The target was a bacterial peptidase A2 domain-containing protein.

Target sequence: MSIEFPLRQKRTPFGLVSDPKIPVTIRLLRGDRRYYFLLDTGADFSLAPRRLAHQVGLDWEQLRASQVIGVEQRGVNARVGRLPIRVGPLDFTVRCFFVDALRTPFILGRADFLDHLILHIDPSARRIILDDIP

Starting nanobody, numbered sequentially along the chain: QVQLQESGGGLEQPGGSLRLSCATSGVGLIILPQGWYRQAPGKQRELVATFSLFGTTKYADFVEGRFTISRDNAKNTVYLQMNGLRPEDTAVYYCHATAFFRNDVDIDDYWGQGTQVTVSS

Predicted starting complex, target first:
Amino acid sequence: MSIEFPLRQKRTPFGLVSDPKIPVTIRLLRGDRRYYFLLDTGADFSLAPRRLAHQVGLDWEQLRASQVIGVEQRGVNARVGRLPIRVGPLDFTVRCFFVDALRTPFILGRADFLDHLILHIDPSARRIILDDIP
Amino acid sequence: QVQLQESGGGLEQPGGSLRLSCATSGVGLIILPQGWYRQAPGKQRELVATFSLFGTTKYADFVEGRFTISRDNAKNTVYLQMNGLRPEDTAVYYCHATAFFRNDVDIDDYWGQGTQVTVSS
């Protein structure tokens, strides 16, 4: 099974670069919402802001405390939980680090997601393709 | 504690109908796929139908459009409407859920005790 998304570009001070974000459906307490997550083959695990943990009904104080992968500051709080997501017609339940910092990105990493797919990033065709591994 | 409570089995004639129910309880439990498996004597347990968290349904080929899975989110209950029953549908039907507790990372499988469906020949 193959899922396609457009590969958009973002403007930087040094020119346009590919911006491989995909729409991800998450079930919040108030209903399903779509979020754009950056696909990041360099991330071991997925990341999201602490506020998302609250919105999906997780209790921050009950989540297991952990360090954010690649975090350089001492004292950046992160907690790990499971986050059910839908990408196109496919469902995943990823381990996600919820980070208590102002500028936390939405990232889909390798564990429970990219490790189970073939990812194609094609800037010339402006396409992102996720192929399910048979 | 997690409990899957099946009901609705019984004896039916060919072409008849039954509605199975599976109520799930467990404080803080998040159910991913939930559905039905069946096991006839001397056979392996096999998938009948599942309903995912986001509403995707899946049916075994032998269902042939005769069964419908649905969910009542308010009651935390999954149903299997079984129409056009055949003697080959005779089996113990088990409710199954894959789930995790809110705030945990471990995902586990849960099974009910089973309910007998018998279709006379």

All structures and outcomes here were computed predictions, not laboratory measurements.

Trial 1 swapped the binder's phenylalanine 54 to glutamate and asparagine 103 to isoleucine: a far worse binder, by prediction. Phe54, in CDR2, had lain against the target's Thr25, Arg27, Pro84, Ile85, Arg86 and Asp91, while Asn103, in CDR3, had hydrogen-bonded to the backbone of target Asp59. The variant could not be placed reliably. Burying a charge where the ring had been may have been costly, but either swap could have been responsible.

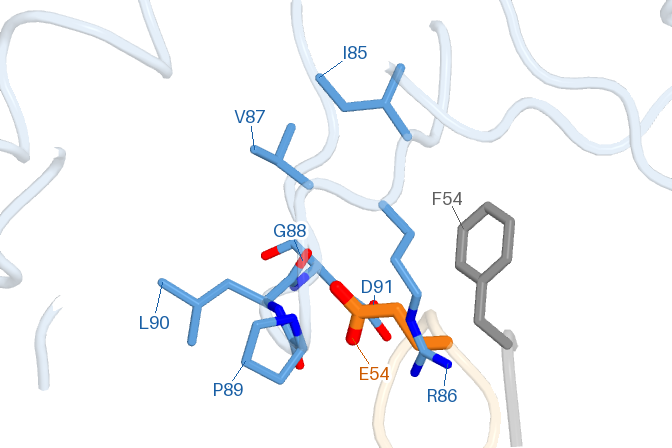
Phenylalanine 54 to glutamate, overlaid on the earlier pose, with the old side chain gray, the new one orange and target residues, including Ile85, Arg86 and Asp91, blue. Only one of the repeated predictions is pictured each time, with dashes for its possible hydrogen bonds; the discussion ignores those that don't recur across predictions.

With serine 52 swapped to methionine in trial 2, predicted binding fell steeply. This CDR2 serine had hydrogen-bonded to target Asp91, and no dependable pose emerged without it. Methionine lacks the hydroxyl and is much longer, so it probably fitted poorly there.

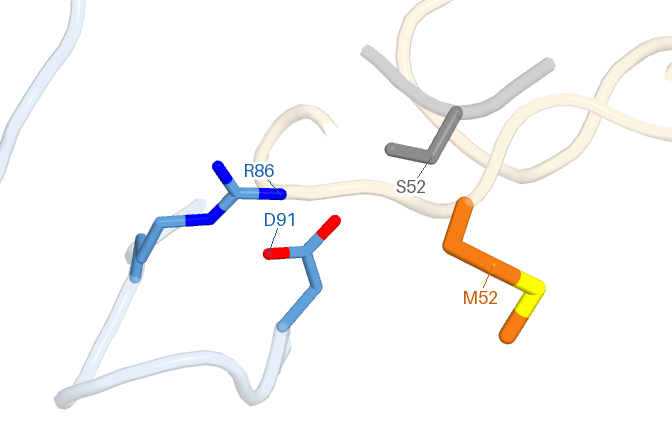
Serine 52 to methionine, overlaid on the earlier pose, beside target Arg86 and Asp91.

When trial 3 changed the binder's leucine 32 to tyrosine, modelled affinity dropped sharply. Leu32, in CDR1, had rested against target Pro84 and Thr93, whereas the variant's placement was uncertain. A large ring with a polar tip may have been too much for that small patch.

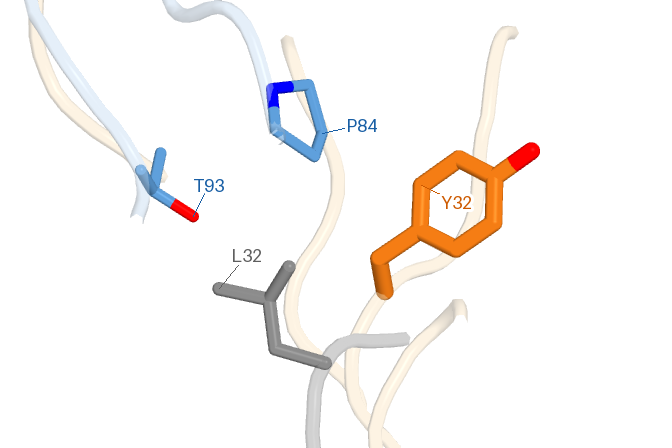
Leucine 32 to tyrosine, with target Pro84 and Thr93.

Trial 4 swapped aspartate 108 to asparagine: a better predicted binder, which replaced the starting design as the current lead. Neither residue at this CDR3 position kept a steady contact with the target. The swap removed a negative charge with little change in shape, but the contacts did not explain the gain.

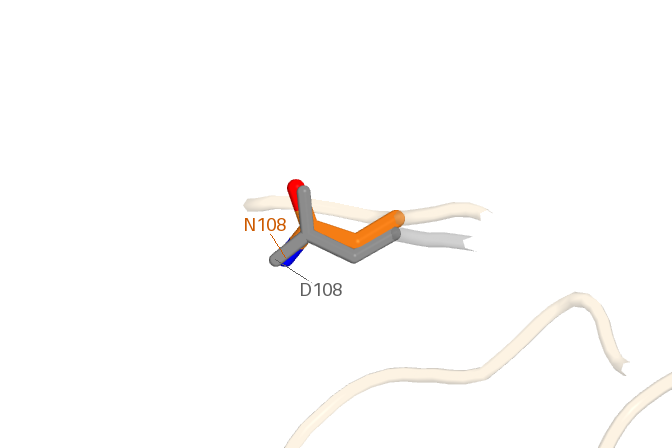
Aspartate 108 to asparagine, with no target residue near enough to draw.

With leucine 32 changed to serine in trial 5, computed binding fell far below that of the current lead. No reliable pose remained. Serine is small and polar, and presumably could not supply the nonpolar surface that leucine had offered target Pro84 and Thr93.

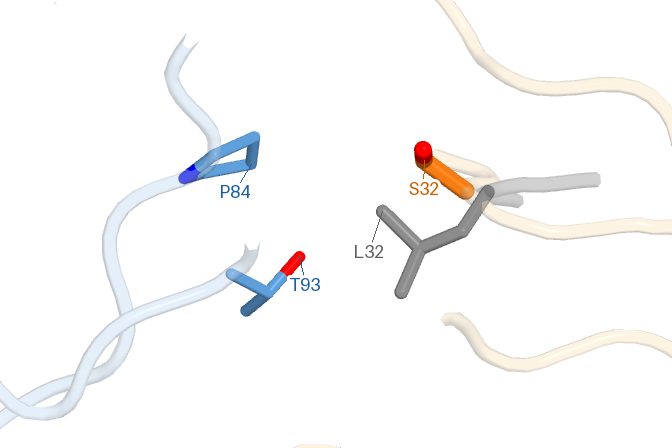
Leucine 32 to serine, with target Pro84 and Thr93.

When trial 6 swapped phenylalanine 54 to tyrosine and asparagine 103 to valine, expected affinity fell a long way. Phe54 had nestled among target Arg27, Pro84, Ile85, Arg86 and Asp91, and Asn103 had hydrogen-bonded to target Gln62 and the Asp59 backbone. The variant found no convincing position. An extra hydroxyl on the ring, the loss of the amide, or both could have accounted for that.

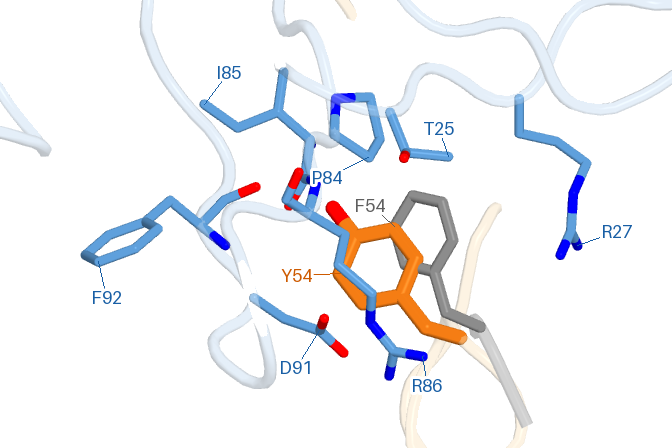
Phenylalanine 54 to tyrosine, overlaid on the earlier pose, near target Thr25, Arg27, Pro84, Arg86 and Asp91.

Trial 7 changed threonine 56 to leucine: a worse binder in the prediction. The CDR2 threonine had hydrogen-bonded to target Arg86, while leucine only grazed Arg86 and Pro89. Such light contact apparently did not repay the lost polar bond.

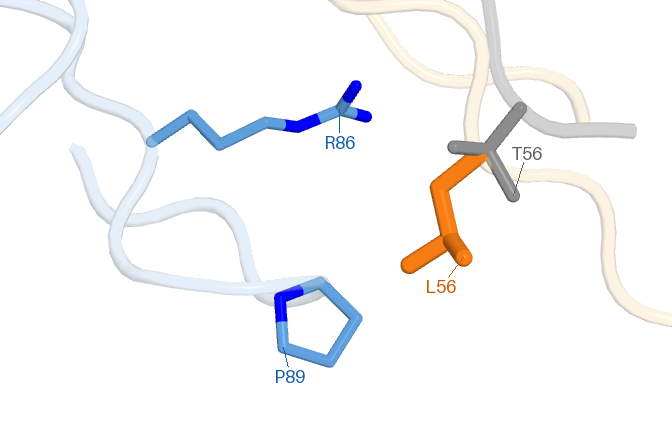
Threonine 56 to leucine, with target Arg86 and Pro89.

With serine 52 swapped to threonine and phenylalanine 54 to tyrosine in trial 8, modelled binding fell heavily. Both original residues had met target Asp91, the serine through a hydrogen bond and the ring through packing. Although both swaps were conservative, the variant had no trustworthy pose. This suggested little spare room around CDR2, without showing which swap mattered.

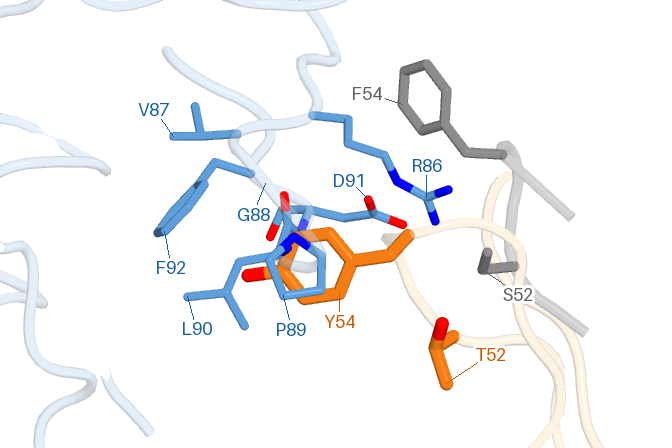
Serine 52 to threonine and phenylalanine 54 to tyrosine, overlaid on the earlier pose, along target Arg86 through Phe92.

When trial 9 changed phenylalanine 100 to leucine, predicted affinity was much reduced. The CDR3 ring had pressed against target Arg82 and Pro84, and the leucine variant could not be confidently positioned. Hydrophobic character alone seemed insufficient, perhaps because a flat aromatic face lies well against arginine and proline.

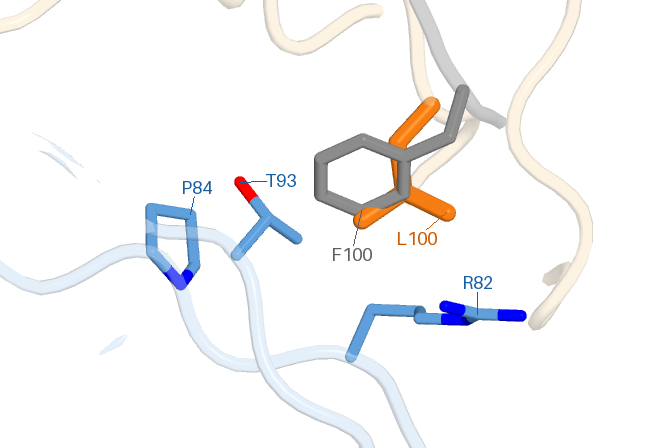
Phenylalanine 100 to leucine, with target Arg82, Pro84 and Thr93.

Trial 10 swapped leucine 32 to phenylalanine and phenylalanine 54 to methionine: a far poorer binder, as computed. Leu32 had touched target Pro84 and Thr93, and Phe54 had covered the neighbouring surface around Ile85 and Arg86. No clear pose survived. Added bulk at position 32 and the missing ring at 54 were both plausible causes.

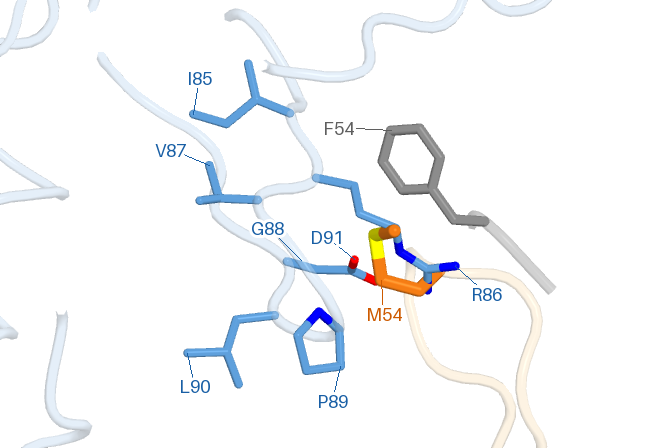
Phenylalanine 54 to methionine, overlaid on the earlier pose, along target Ile85 through Asp91.

With aspartate 104 changed to phenylalanine in trial 11, expected binding dropped steeply. Asp104 had only brushed target Arg82, yet the variant lacked a reliable pose, so lost contacts explained little. The bulky ring might have disturbed the shape of CDR3.

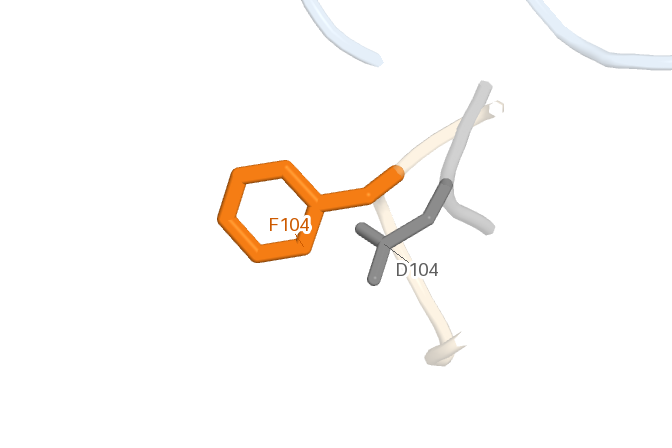
Aspartate 104 to phenylalanine, overlaid on the earlier pose, with no target residue near enough to draw.

When trial 12 swapped arginine 102 to isoleucine and asparagine 103 to glutamine, computed affinity fell sharply. Arg102 had lain along target Gly57 and Leu58, next to the hydrogen bonds from Asn103 to target Asp59 and Gln62. The variant's position was unresolved. A branched side chain at 102 or a longer amide at 103 may have spoiled the fit to this target loop.

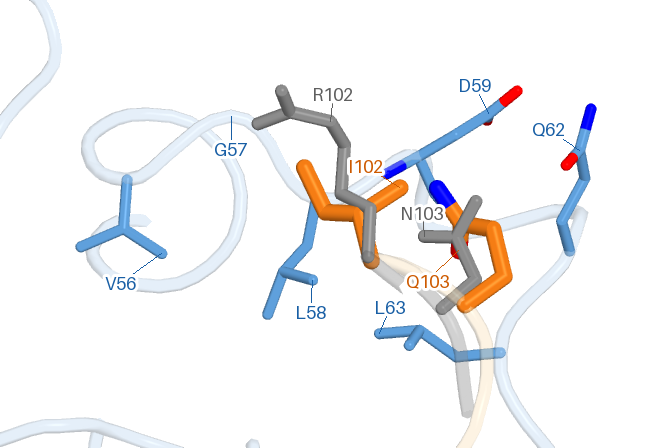
Arginine 102 to isoleucine and asparagine 103 to glutamine, near target Gly57, Leu58, Asp59, Gln62 and Leu63.

Trial 13 changed proline 33 to valine and aspartate 104 to serine: a better binder by prediction, and both swaps joined Asn108 in the current lead. Position 33, in CDR1, had no steady target contact before or after, and Ser104 skimmed target Arg82 just as aspartate had. The contacts therefore gave no explanation. A change in loop conformation was possible, but neither swap could be credited alone.

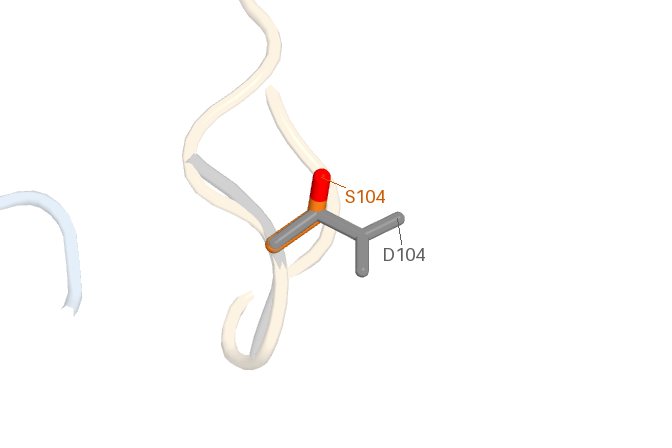
Aspartate 104 to serine, with no target residue near enough to draw.

With asparagine 103 swapped to leucine in trial 14, predicted binding fell. Leucine kept contact with target Gln62 and reached Leu63, but gave up the hydrogen bond to the Asp59 backbone. Elsewhere, the binder's Phe54 gained contact with target Ile26, and its Val105 with target Arg95. The added packing seemingly did not make up for the lost polar link to the loop.

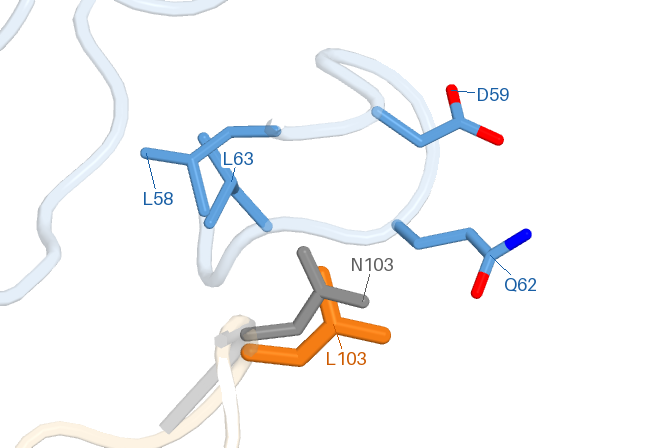
Asparagine 103 to leucine, with target Leu58, Asp59, Gln62 and Leu63.

When trial 15 changed leucine 32 to phenylalanine and phenylalanine 54 to leucine, modelled affinity dropped greatly. Both original side chains had met target Pro84, and Phe54 had also made a backbone hydrogen bond with target Arg86. Exchanging them left no credible pose. The binder's composition was unchanged, which suggested that shape at one or both sites mattered more than overall hydrophobicity.

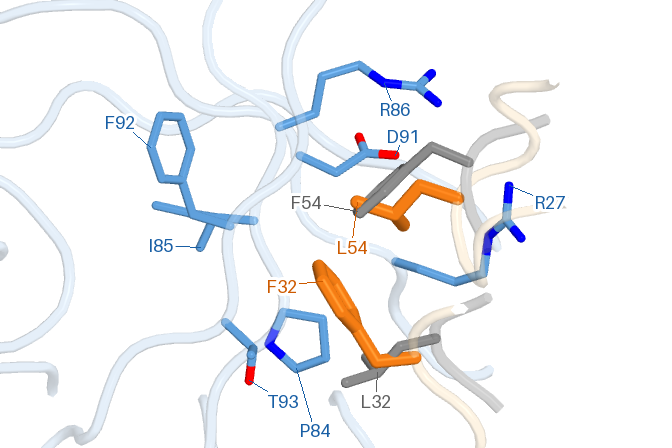
Leucine 32 to phenylalanine and phenylalanine 54 to leucine, near target Arg27, Pro84, Arg86, Asp91 and Thr93.

Trial 16 swapped leucine 32 to valine: a better predicted binder, which became the current lead. Valine retained the contacts with target Pro84 and Thr93. In addition, the binder's Phe100 reached Thr93, and its Arg102 settled against target Asp59 with a hydrogen bond between their backbones. The shorter, still nonpolar side chain may have let CDR3 sit closer.

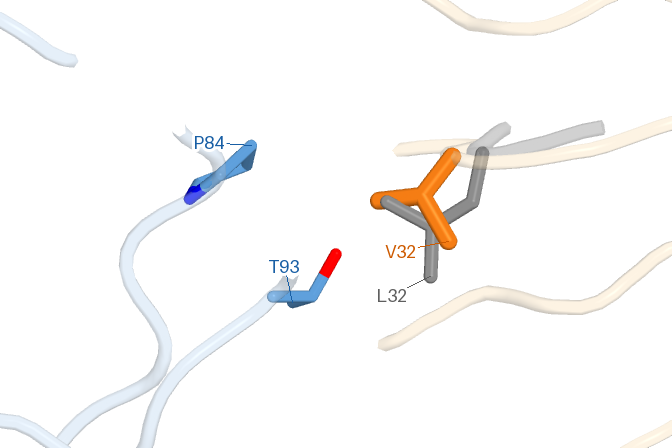
Leucine 32 to valine, with target Pro84 and Thr93.

That design was the best overall and was predicted to bind far better than the start. It carried leucine 32 to valine, proline 33 to valine, aspartate 104 to serine and aspartate 108 to asparagine.

Final sequence: QVQLQESGGGLEQPGGSLRLSCATSGVGLIIVVQGWYRQAPGKQRELVATFSLFGTTKYADFVEGRFTISRDNAKNTVYLQMNGLRPEDTAVYYCHATAFFRNSVDINDYWGQGTQVTVSS

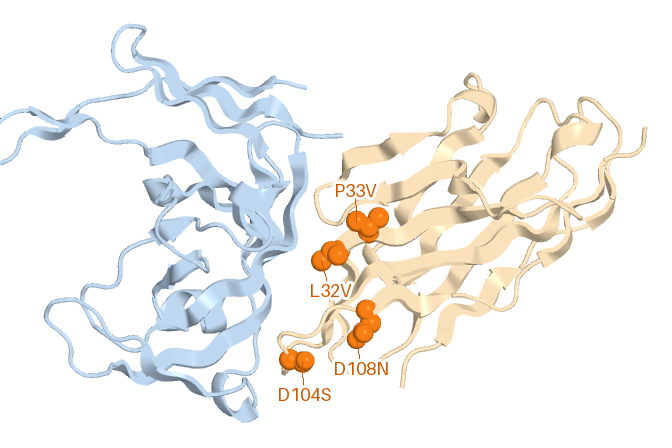
The whole final complex, with the target pale blue, the binder pale orange and the side chains that differ from the start as orange spheres.

Against this target, the predictions favored closely fitted nonpolar side chains on the strands around Pro84. Binder position 32 did best with a compact aliphatic residue, and phenylalanine remained the choice at 54 and 100, although 54 was never changed alone. The binder's Val105 and Ile107, both untested, extended this surface across target Val80, Gly81, Arg82, Thr93 and Arg95.

Around that core, the predictions favored polar partners. The binder's small hydroxyl residues Ser52 and Thr56 bonded to target Asp91, with Thr56 also reaching Arg86, and Leu53 made a backbone hydrogen bond with target Arg27. In the final complex, the binder's Arg102 held the target loop through hydrogen bonds to the Gly57 and Asp59 backbones and a salt bridge to Asp59, while Asn103 simply rested on target Gln62. At positions with little or no contact, Asn108 and the pairing of Val33 with Ser104 were preferred.

The swaps to avoid, on these predictions, were tyrosine or serine at 32, methionine at 52, leucine at 56, 100 or 103, phenylalanine at 104, and every tested pair that replaced Phe54 or Arg102.